# Mutations in a minibinder against Mth938 domain-containing protein

A tryptophan in a loop of the target, Mth938 domain-containing protein, is the most distinctive residue of this site. The starting design, a 64-residue minibinder, faces it with side chains from its second and third helices.

Target sequence: MASPKIASLSWGQMKVQGSTLTYKDCKVWPGGSRAWDWRETGTEHSPGVQPADVKEVAEKGVQTLVIGRGMSEALKVPPSTVEYLEKQGIDVRVLQTEQAVKEYNALVAQGVRVGGVFHSTC

Starting binder sequence: PERLMALIARMTPEQRRDFRYQYRHFRKFIRRLRRANGLDPDGPASEADWEELEQYARQYYFGQ

Computed backbone of the complex, before any changes:
């Protein structure tokens, strides 16, 4: 399954190829996407993105996982989360969300099995 | 921004508190973007800026 493109990004609104939903926070992987619901994991801007937030995407067999840490970069990404992914052989890209979407879509265009988790507000 | 002001008037106190937080961070983002493009980071909000916040408020607070 190919990774879906992120079709649009604006403040608090993301659209993903193949989905009729508009996401504020989203997870994407080869063949799918869904809302990234921080209540499932208890995530807050600090201490930030937890291994539990990225586990579902990582388990889809991605080569690279892109983390969009917010439009104003307020969402922290602890080293423990990056290490969790790297120990599984996954290349990790942590970026401001506009840059993250651009990088993600470039990887999609290259045929990379890329996944991501994106925060489209703070 | 007449449409956004109308939406603000309809917000609950909790929604207004959240919107204030969103607005503060949105302004940080816009200032950074303007600076990166060689523009005045403290210039007034553009029509596009107000429209983006309006769309956020409609979807997030009013389900539109």

Nothing here is measured: the structures are predicted, and every effect on binding is a computational judgment drawn from a model's assessment of the interface. Each candidate is built on and compared with the template, the best design so far, which at first is the starting design.

## R to F at position 32

Binder R32, in helix 2, lies against target Q96 and forms a salt bridge with target E98. With F in its place, predicted binding is essentially unchanged, and the template stays. The ring only grazes target Q99, so the lost salt bridge seems to contribute little.

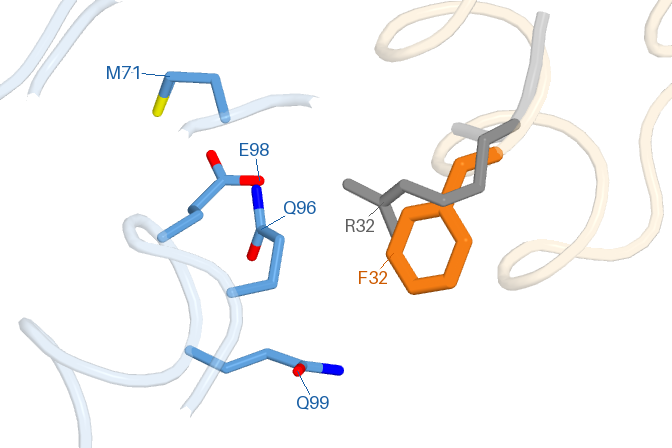
R to F at position 32 near target M71, Q96, E98 and Q99, with the old side chain gray, the new one orange and target residues blue. In every panel, a dashed line is a polar contact in that particular model; the text goes by what most predictions agree on, which may be fewer bonds.

## Y to E at position 21 and Q to E at position 22

In helix 2, binder Y21 rests on target C122, and binder Q22 hydrogen bonds to target W11. The candidate with E at both positions is predicted to bind far worse and is dropped. It cannot be placed reliably on the target. Adjacent negative charges may be costly to bury here, though neither mutation can be blamed individually.

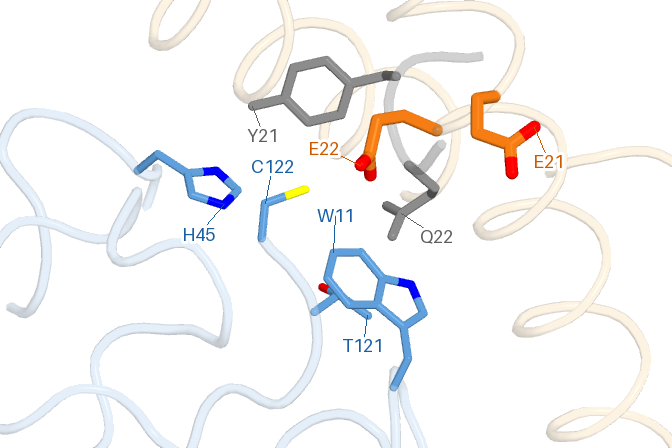
Y to E at position 21 and Q to E at position 22, with target W11, H45, T121 and C122.

## Q to R at position 59

Binder Q59, in helix 3, hydrogen bonds to target Q13. Changing it to R improves predicted binding, and this candidate becomes the template. R59 lies against target T22 instead. Its longer reach may help, although the exchange of contacts does not clearly explain the gain.

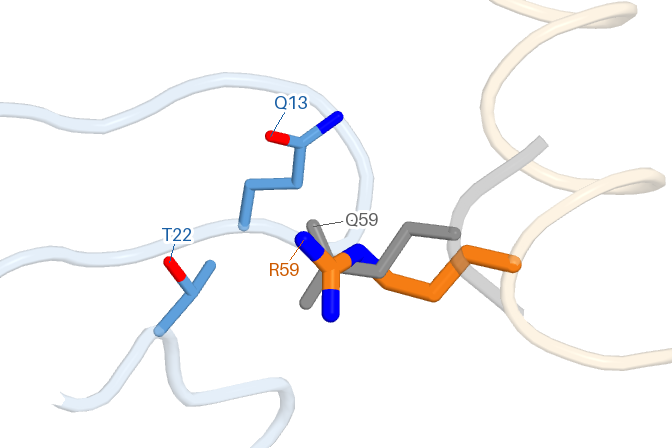
Q to R at position 59, with target Q13 and T22.

## Y to D at position 21 and F to Y at position 29

Both mutations fall in helix 2, where Y21 touches target C122 and F29 sits against target W11, M71 and E98. Predicted binding stays about level, and neither is kept.

Y29 retains the ring's contacts and adds a hydrogen bond to target E98, while D21 finds no lasting partner. Binder R59 gains a hydrogen bond to the backbone of target T22, and binder H25 loses its packing against target S72. Gains and losses may cancel.

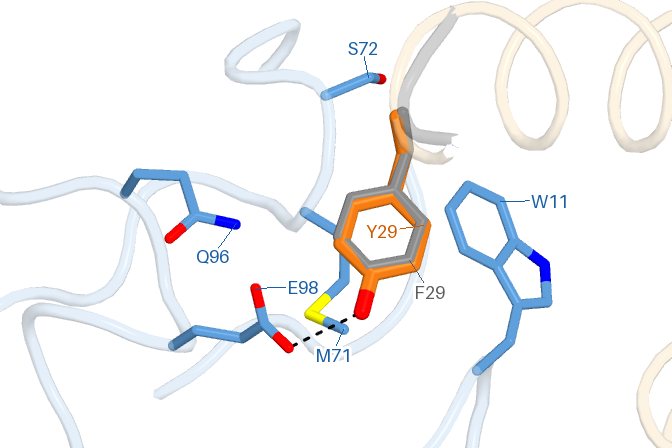
F to Y at position 29, with target W11, M71, S72, Q96 and E98.

## Y to S at position 21

Binder Y21, the ring against target C122, now changes alone to a small polar residue. Predicted binding is greatly reduced, so the template keeps Y. No dependable bound arrangement emerges. Lost ring packing is a plausible cause, but D was tolerated here alongside Y29; either that second mutation compensated or ring loss is not the whole explanation.

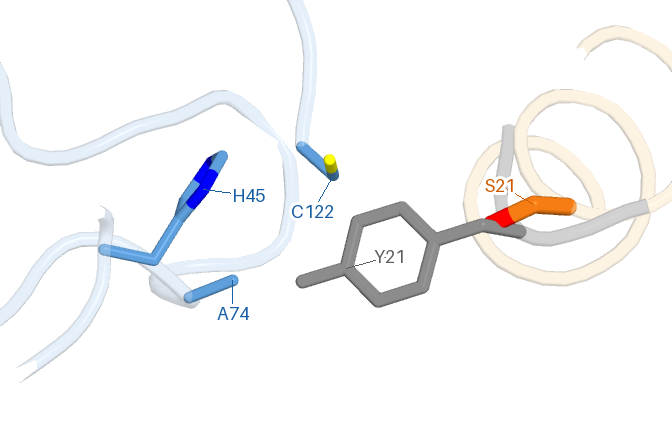
Y to S at position 21, with target H45, A74 and C122.

## Q to S at position 22

This mutation shortens binder Q22, a hydrogen-bond partner of target W11. The candidate is predicted to bind worse and is set aside.

S22 only brushes target W11 and C122 and is probably too short to keep the bond. Binder H25 and E52 also lose their packing against target W11, as does binder R32 against target Q96, while binder Y21 picks up target H45. The effect seems to spread across the interface.

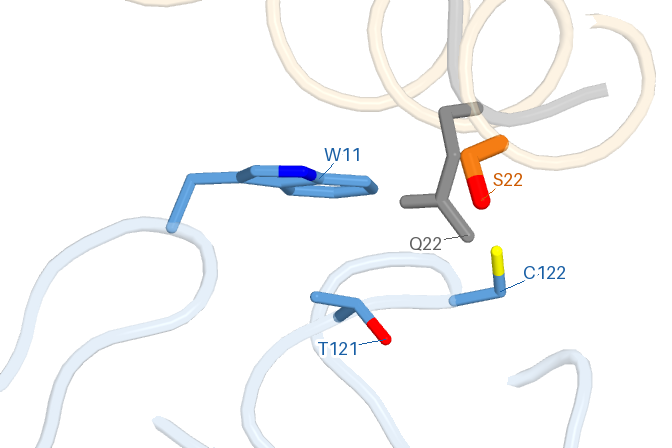
Q to S at position 22, with target W11, T121 and C122.

## F to E at position 29

An acid replaces binder F29, whose ring meets target W11, M71 and E98. Predicted binding is sharply reduced, and F stays. The modelled complex is too uncertain to show new contacts. A carboxylate would likely suit this spot poorly, giving up nonpolar packing while bringing negative charge close to target E98.

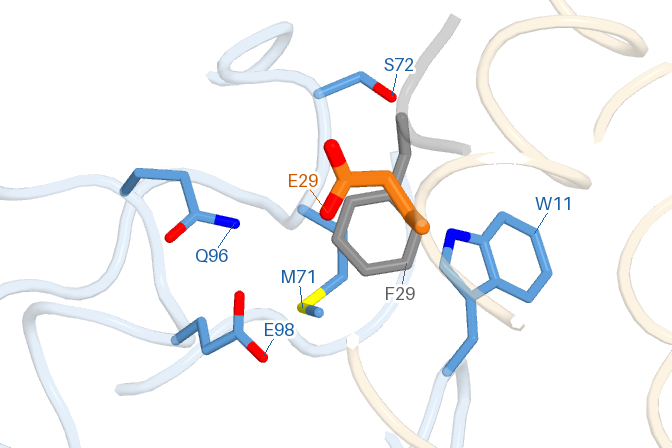
F to E at position 29, with target W11, M71, S72, Q96 and E98.

## F to Y at position 29 and Y to E at position 56

Binder F29 contacts target W11, M71 and E98, while Y56 in helix 3 lies against target W11 and T121. With both mutated, the candidate is predicted to bind much worse and is discarded. Its placement on the target is unresolved. Since Y29 was tolerated in another pairing, suspicion falls on trading the ring at 56 for a charge, though that mutation is not tested alone.

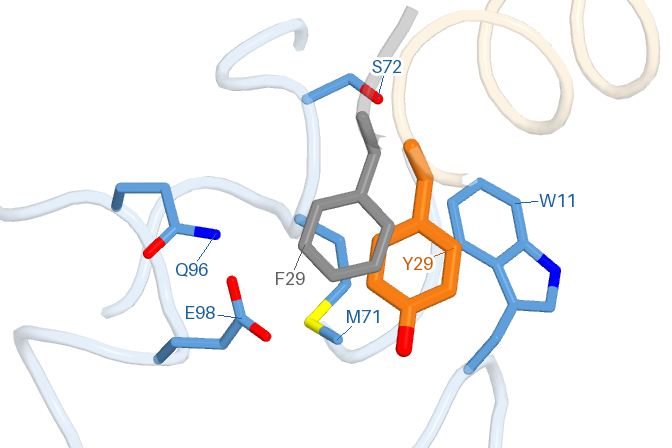
F to Y at position 29, with target W11, M71, S72, Q96 and E98.

## Y to F at position 56 and Y to V at position 60

In the template's helix 3, Y56 touches target W11 and T121, while Y60 touches target G12 and K24 and hydrogen bonds to the G12 backbone. Together the mutations improve predicted binding, and both enter the template.

F56 covers target W11, G12 and T121, and V60 scarcely reaches target K24. Binder Q22 gains contact with target T121, and binder R59 a hydrogen bond to the backbone of target W11. Trimming these side chains may let the helix settle more snugly, but the credit belongs to the pair.

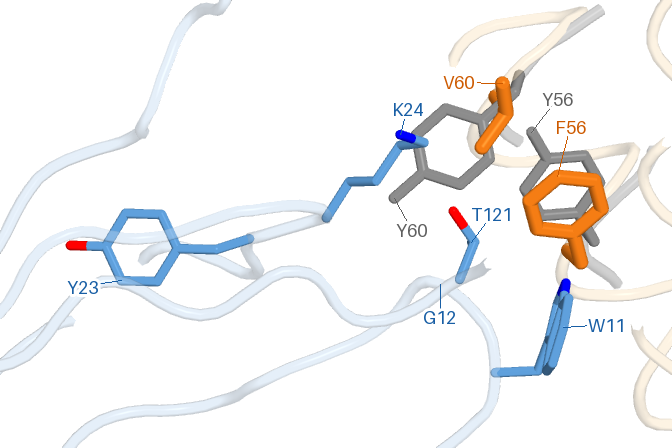
Y to F at position 56 and Y to V at position 60, with target W11, G12, Y23, K24 and T121.

## A to R at position 36 and A to F at position 45

Neither binder A36, in helix 2, nor binder A45, in a loop, touches the target consistently. The double mutant is predicted to bind better and becomes the template. R36 forms a salt bridge with E98 on a target helix, whereas F45 still has no regular target partner. The new charge pair is the likelier reason, although the two effects are not separated.

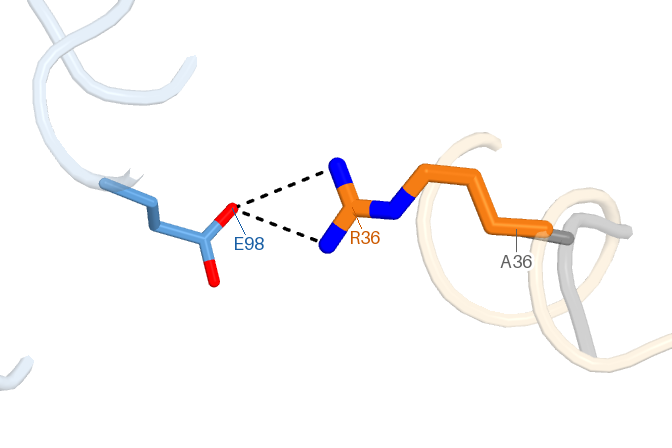
A to R at position 36, with target E98.

## Y to W at position 21 and K to F at position 28

In this template, binder Y21 contacts target H45 and C122, and K28, also in helix 2, skims target S72. The two mutations reduce predicted binding and are not carried forward. W21 reaches the same partners as Y, while F28 makes no persistent target contact. The larger indole might fit awkwardly, or the lysine might be missed; the contacts do not settle it.

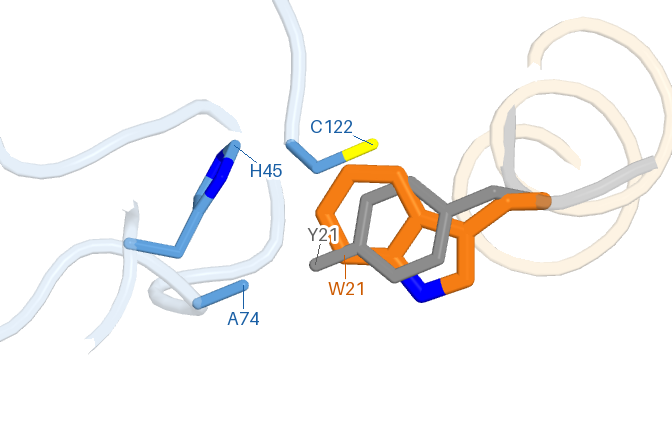
Y to W at position 21, with target H45, A74 and C122.

## R to M at position 32

Binder R32, by now in a salt bridge with target E73, is exchanged for uncharged M. There is no appreciable change in predicted binding, and R is retained. M32 makes only glancing contact with target M71, Q96 and E98. Once again, a salt bridge from this position appears dispensable.

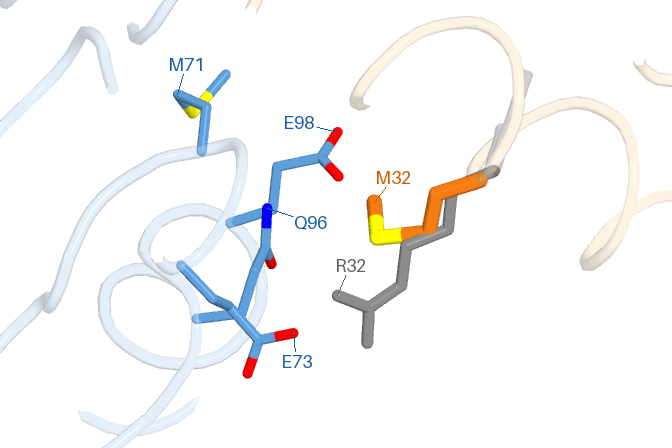
R to M at position 32, with target M71, E73, Q96 and E98.

## H to F at position 25

Binder H25, in helix 2, sits among target W11, S72 and C122 and hydrogen bonds to S72. The F candidate is predicted to bind about as well, leaving the template as it is. F25 keeps those neighbours, adds target A74 and has a backbone hydrogen bond with target S72. A ring filling this space may matter more than the histidine nitrogens.

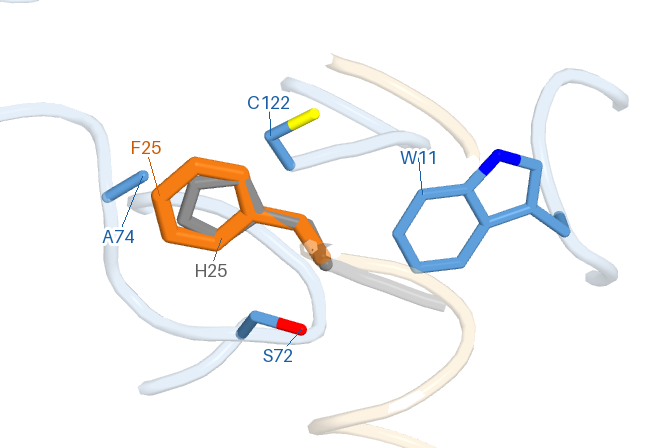
H to F at position 25, with target W11, S72, A74 and C122.

## F to W at position 56

This mutation enlarges binder F56, which lies across target W11, G12 and T121. The result is a large reduction in predicted binding, and F remains.

W56 still meets target W11 and T121 but loses G12. Binder Q22 loses both its hydrogen bond to target W11 and its contact with target T121, and binder H25 comes away from W11. The bulkier ring probably wedges its neighbours off the target.

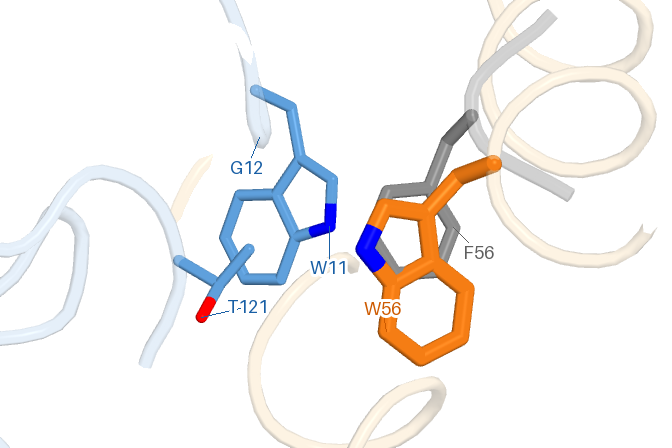
F to W at position 56, with target W11, G12 and T121.

## V to E at position 60

Binder V60, in helix 3, has only marginal contact with target K24. With E here, predicted binding is improved, and the mutation joins the template. E60 both lies against that lysine and forms a salt bridge with it. Greater reach and a complementary charge are the likely reasons.

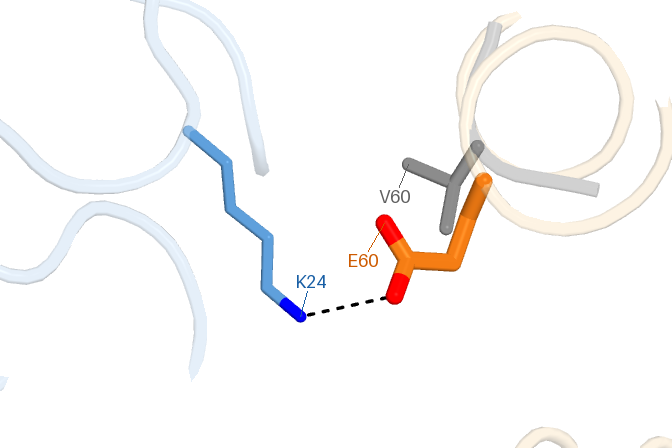
V to E at position 60, with target K24.

## K to Y at position 28 and F to L at position 56

Binder K28 lightly touches target S72, and binder F56 covers target W11, G12 and T121. The candidate carrying both mutations is predicted to bind far worse and is dropped. It yields no trustworthy bound geometry. Branched L may be a poor substitute for a flat ring beside target W11, but a contribution from Y28 cannot be excluded.

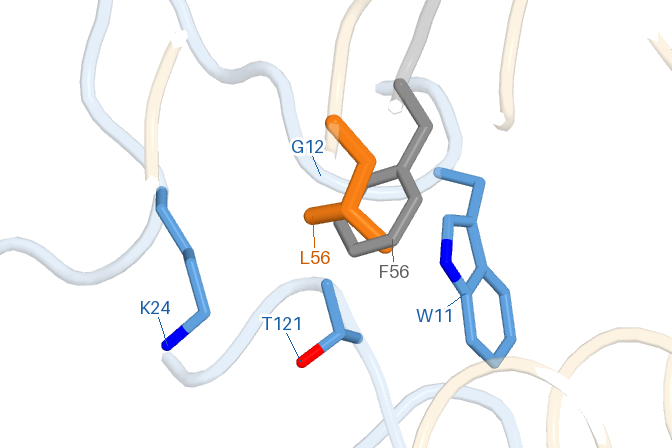
F to L at position 56, with target W11, G12, K24 and T121.

## Y to F at position 21

Binder Y21, resting on target C122, loses just its hydroxyl. Predicted binding is effectively the same, so the template keeps Y. F21 contacts target H45 and C122, suggesting that the ring does the packing with little help from the hydroxyl.

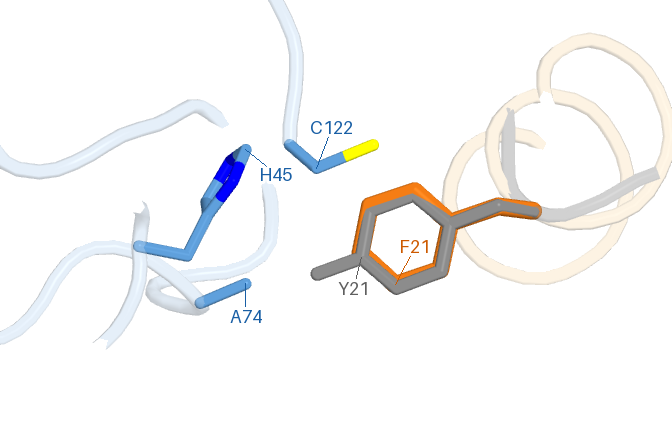
Y to F at position 21, with target H45, A74 and C122.

## F to I at position 26

Binder F26, in helix 2, leans on target W11. Substituting I strongly reduces predicted binding, and the mutation is not kept.

I26 still touches target W11, but binder E52 loses its packing there, and binder Q22 and F56 both lose target T121. Binder R32 gains a hydrogen bond to the backbone of target M71. The phenyl ring may help hold both helices in position in a way that a smaller, branched side chain cannot.

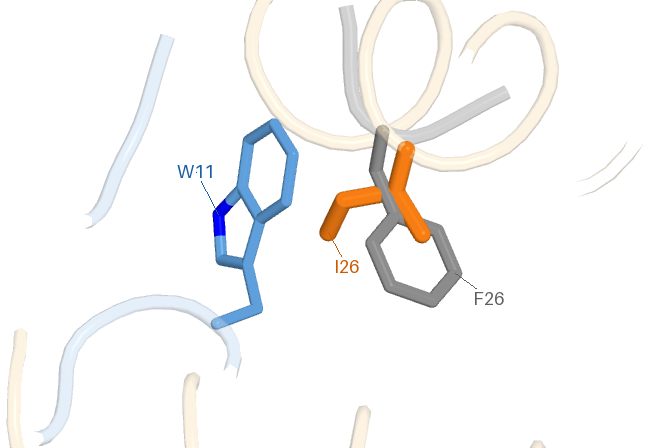
F to I at position 26, with target W11.

## H to Y at position 25

Y replaces binder H25, which contacts target W11, S72 and C122 and hydrogen bonds to S72. Predicted binding holds about steady, and H stays. Like F, Y25 keeps these neighbours, adds target A74 and has a backbone hydrogen bond with target S72. This space seems to accept several kinds of ring.

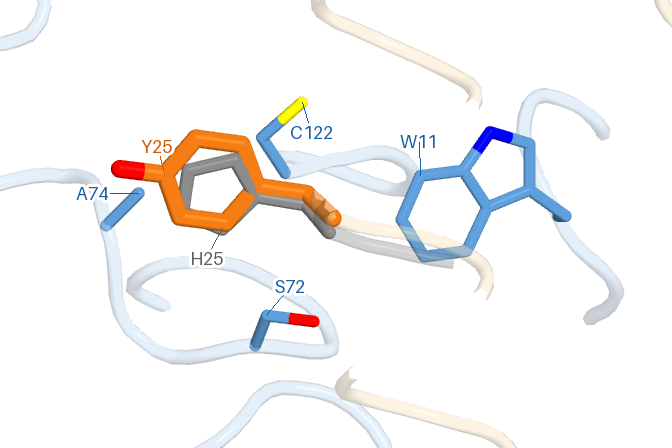
H to Y at position 25, with target W11, S72, A74 and C122.

## The resulting design and what the target wants

The best design overall is the template formed by V to E at position 60. It differs from the start in carrying R36, F45, F56, R59 and E60. It is predicted to bind far better than the starting design, and its interface is modelled with confidence.

Final binder sequence: PERLMALIARMTPEQRRDFRYQYRHFRKFIRRLRRRNGLDPDGPFSEADWEELEQFARREYFGQ

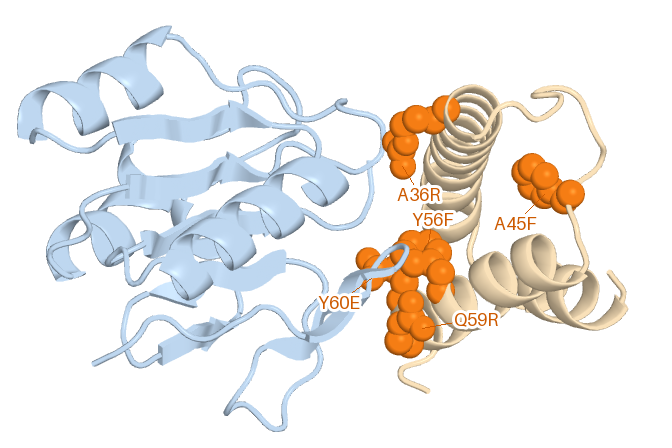
The whole final complex, with the target pale blue, the binder pale orange and side chains that differ from the start as orange spheres.

The predictions favor a closely fitted, largely aromatic enclosure for target W11. On the binder this means F at 26 and 56, F or possibly Y at 29, and H, F or Y at 25. Binder Q22 adds a hydrogen bond to that tryptophan and is preferred over the shorter S. Binder R59, preferred over Q, hydrogen bonds to the tryptophan's backbone, as does binder E52, which is never varied. Beside target C122, Y or F is the best-supported choice for position 21.

Around this core, the predictions favor complementary charges: E at 60 facing target K24, and probably R at 36 facing target E98, although R36 is only tested together with F45. Position 32 is permissive, with F and M each doing about as well as R.

The predictions argue against E at 29, S at 21 or 22, I at 26 and W at 56. On the weaker evidence of paired mutations, they also disfavor E or L at 56, acids at both 21 and 22, and W at 21 with F at 28. Near target W11, being hydrophobic does not appear to be enough: the favored side chains also match the space in size and shape.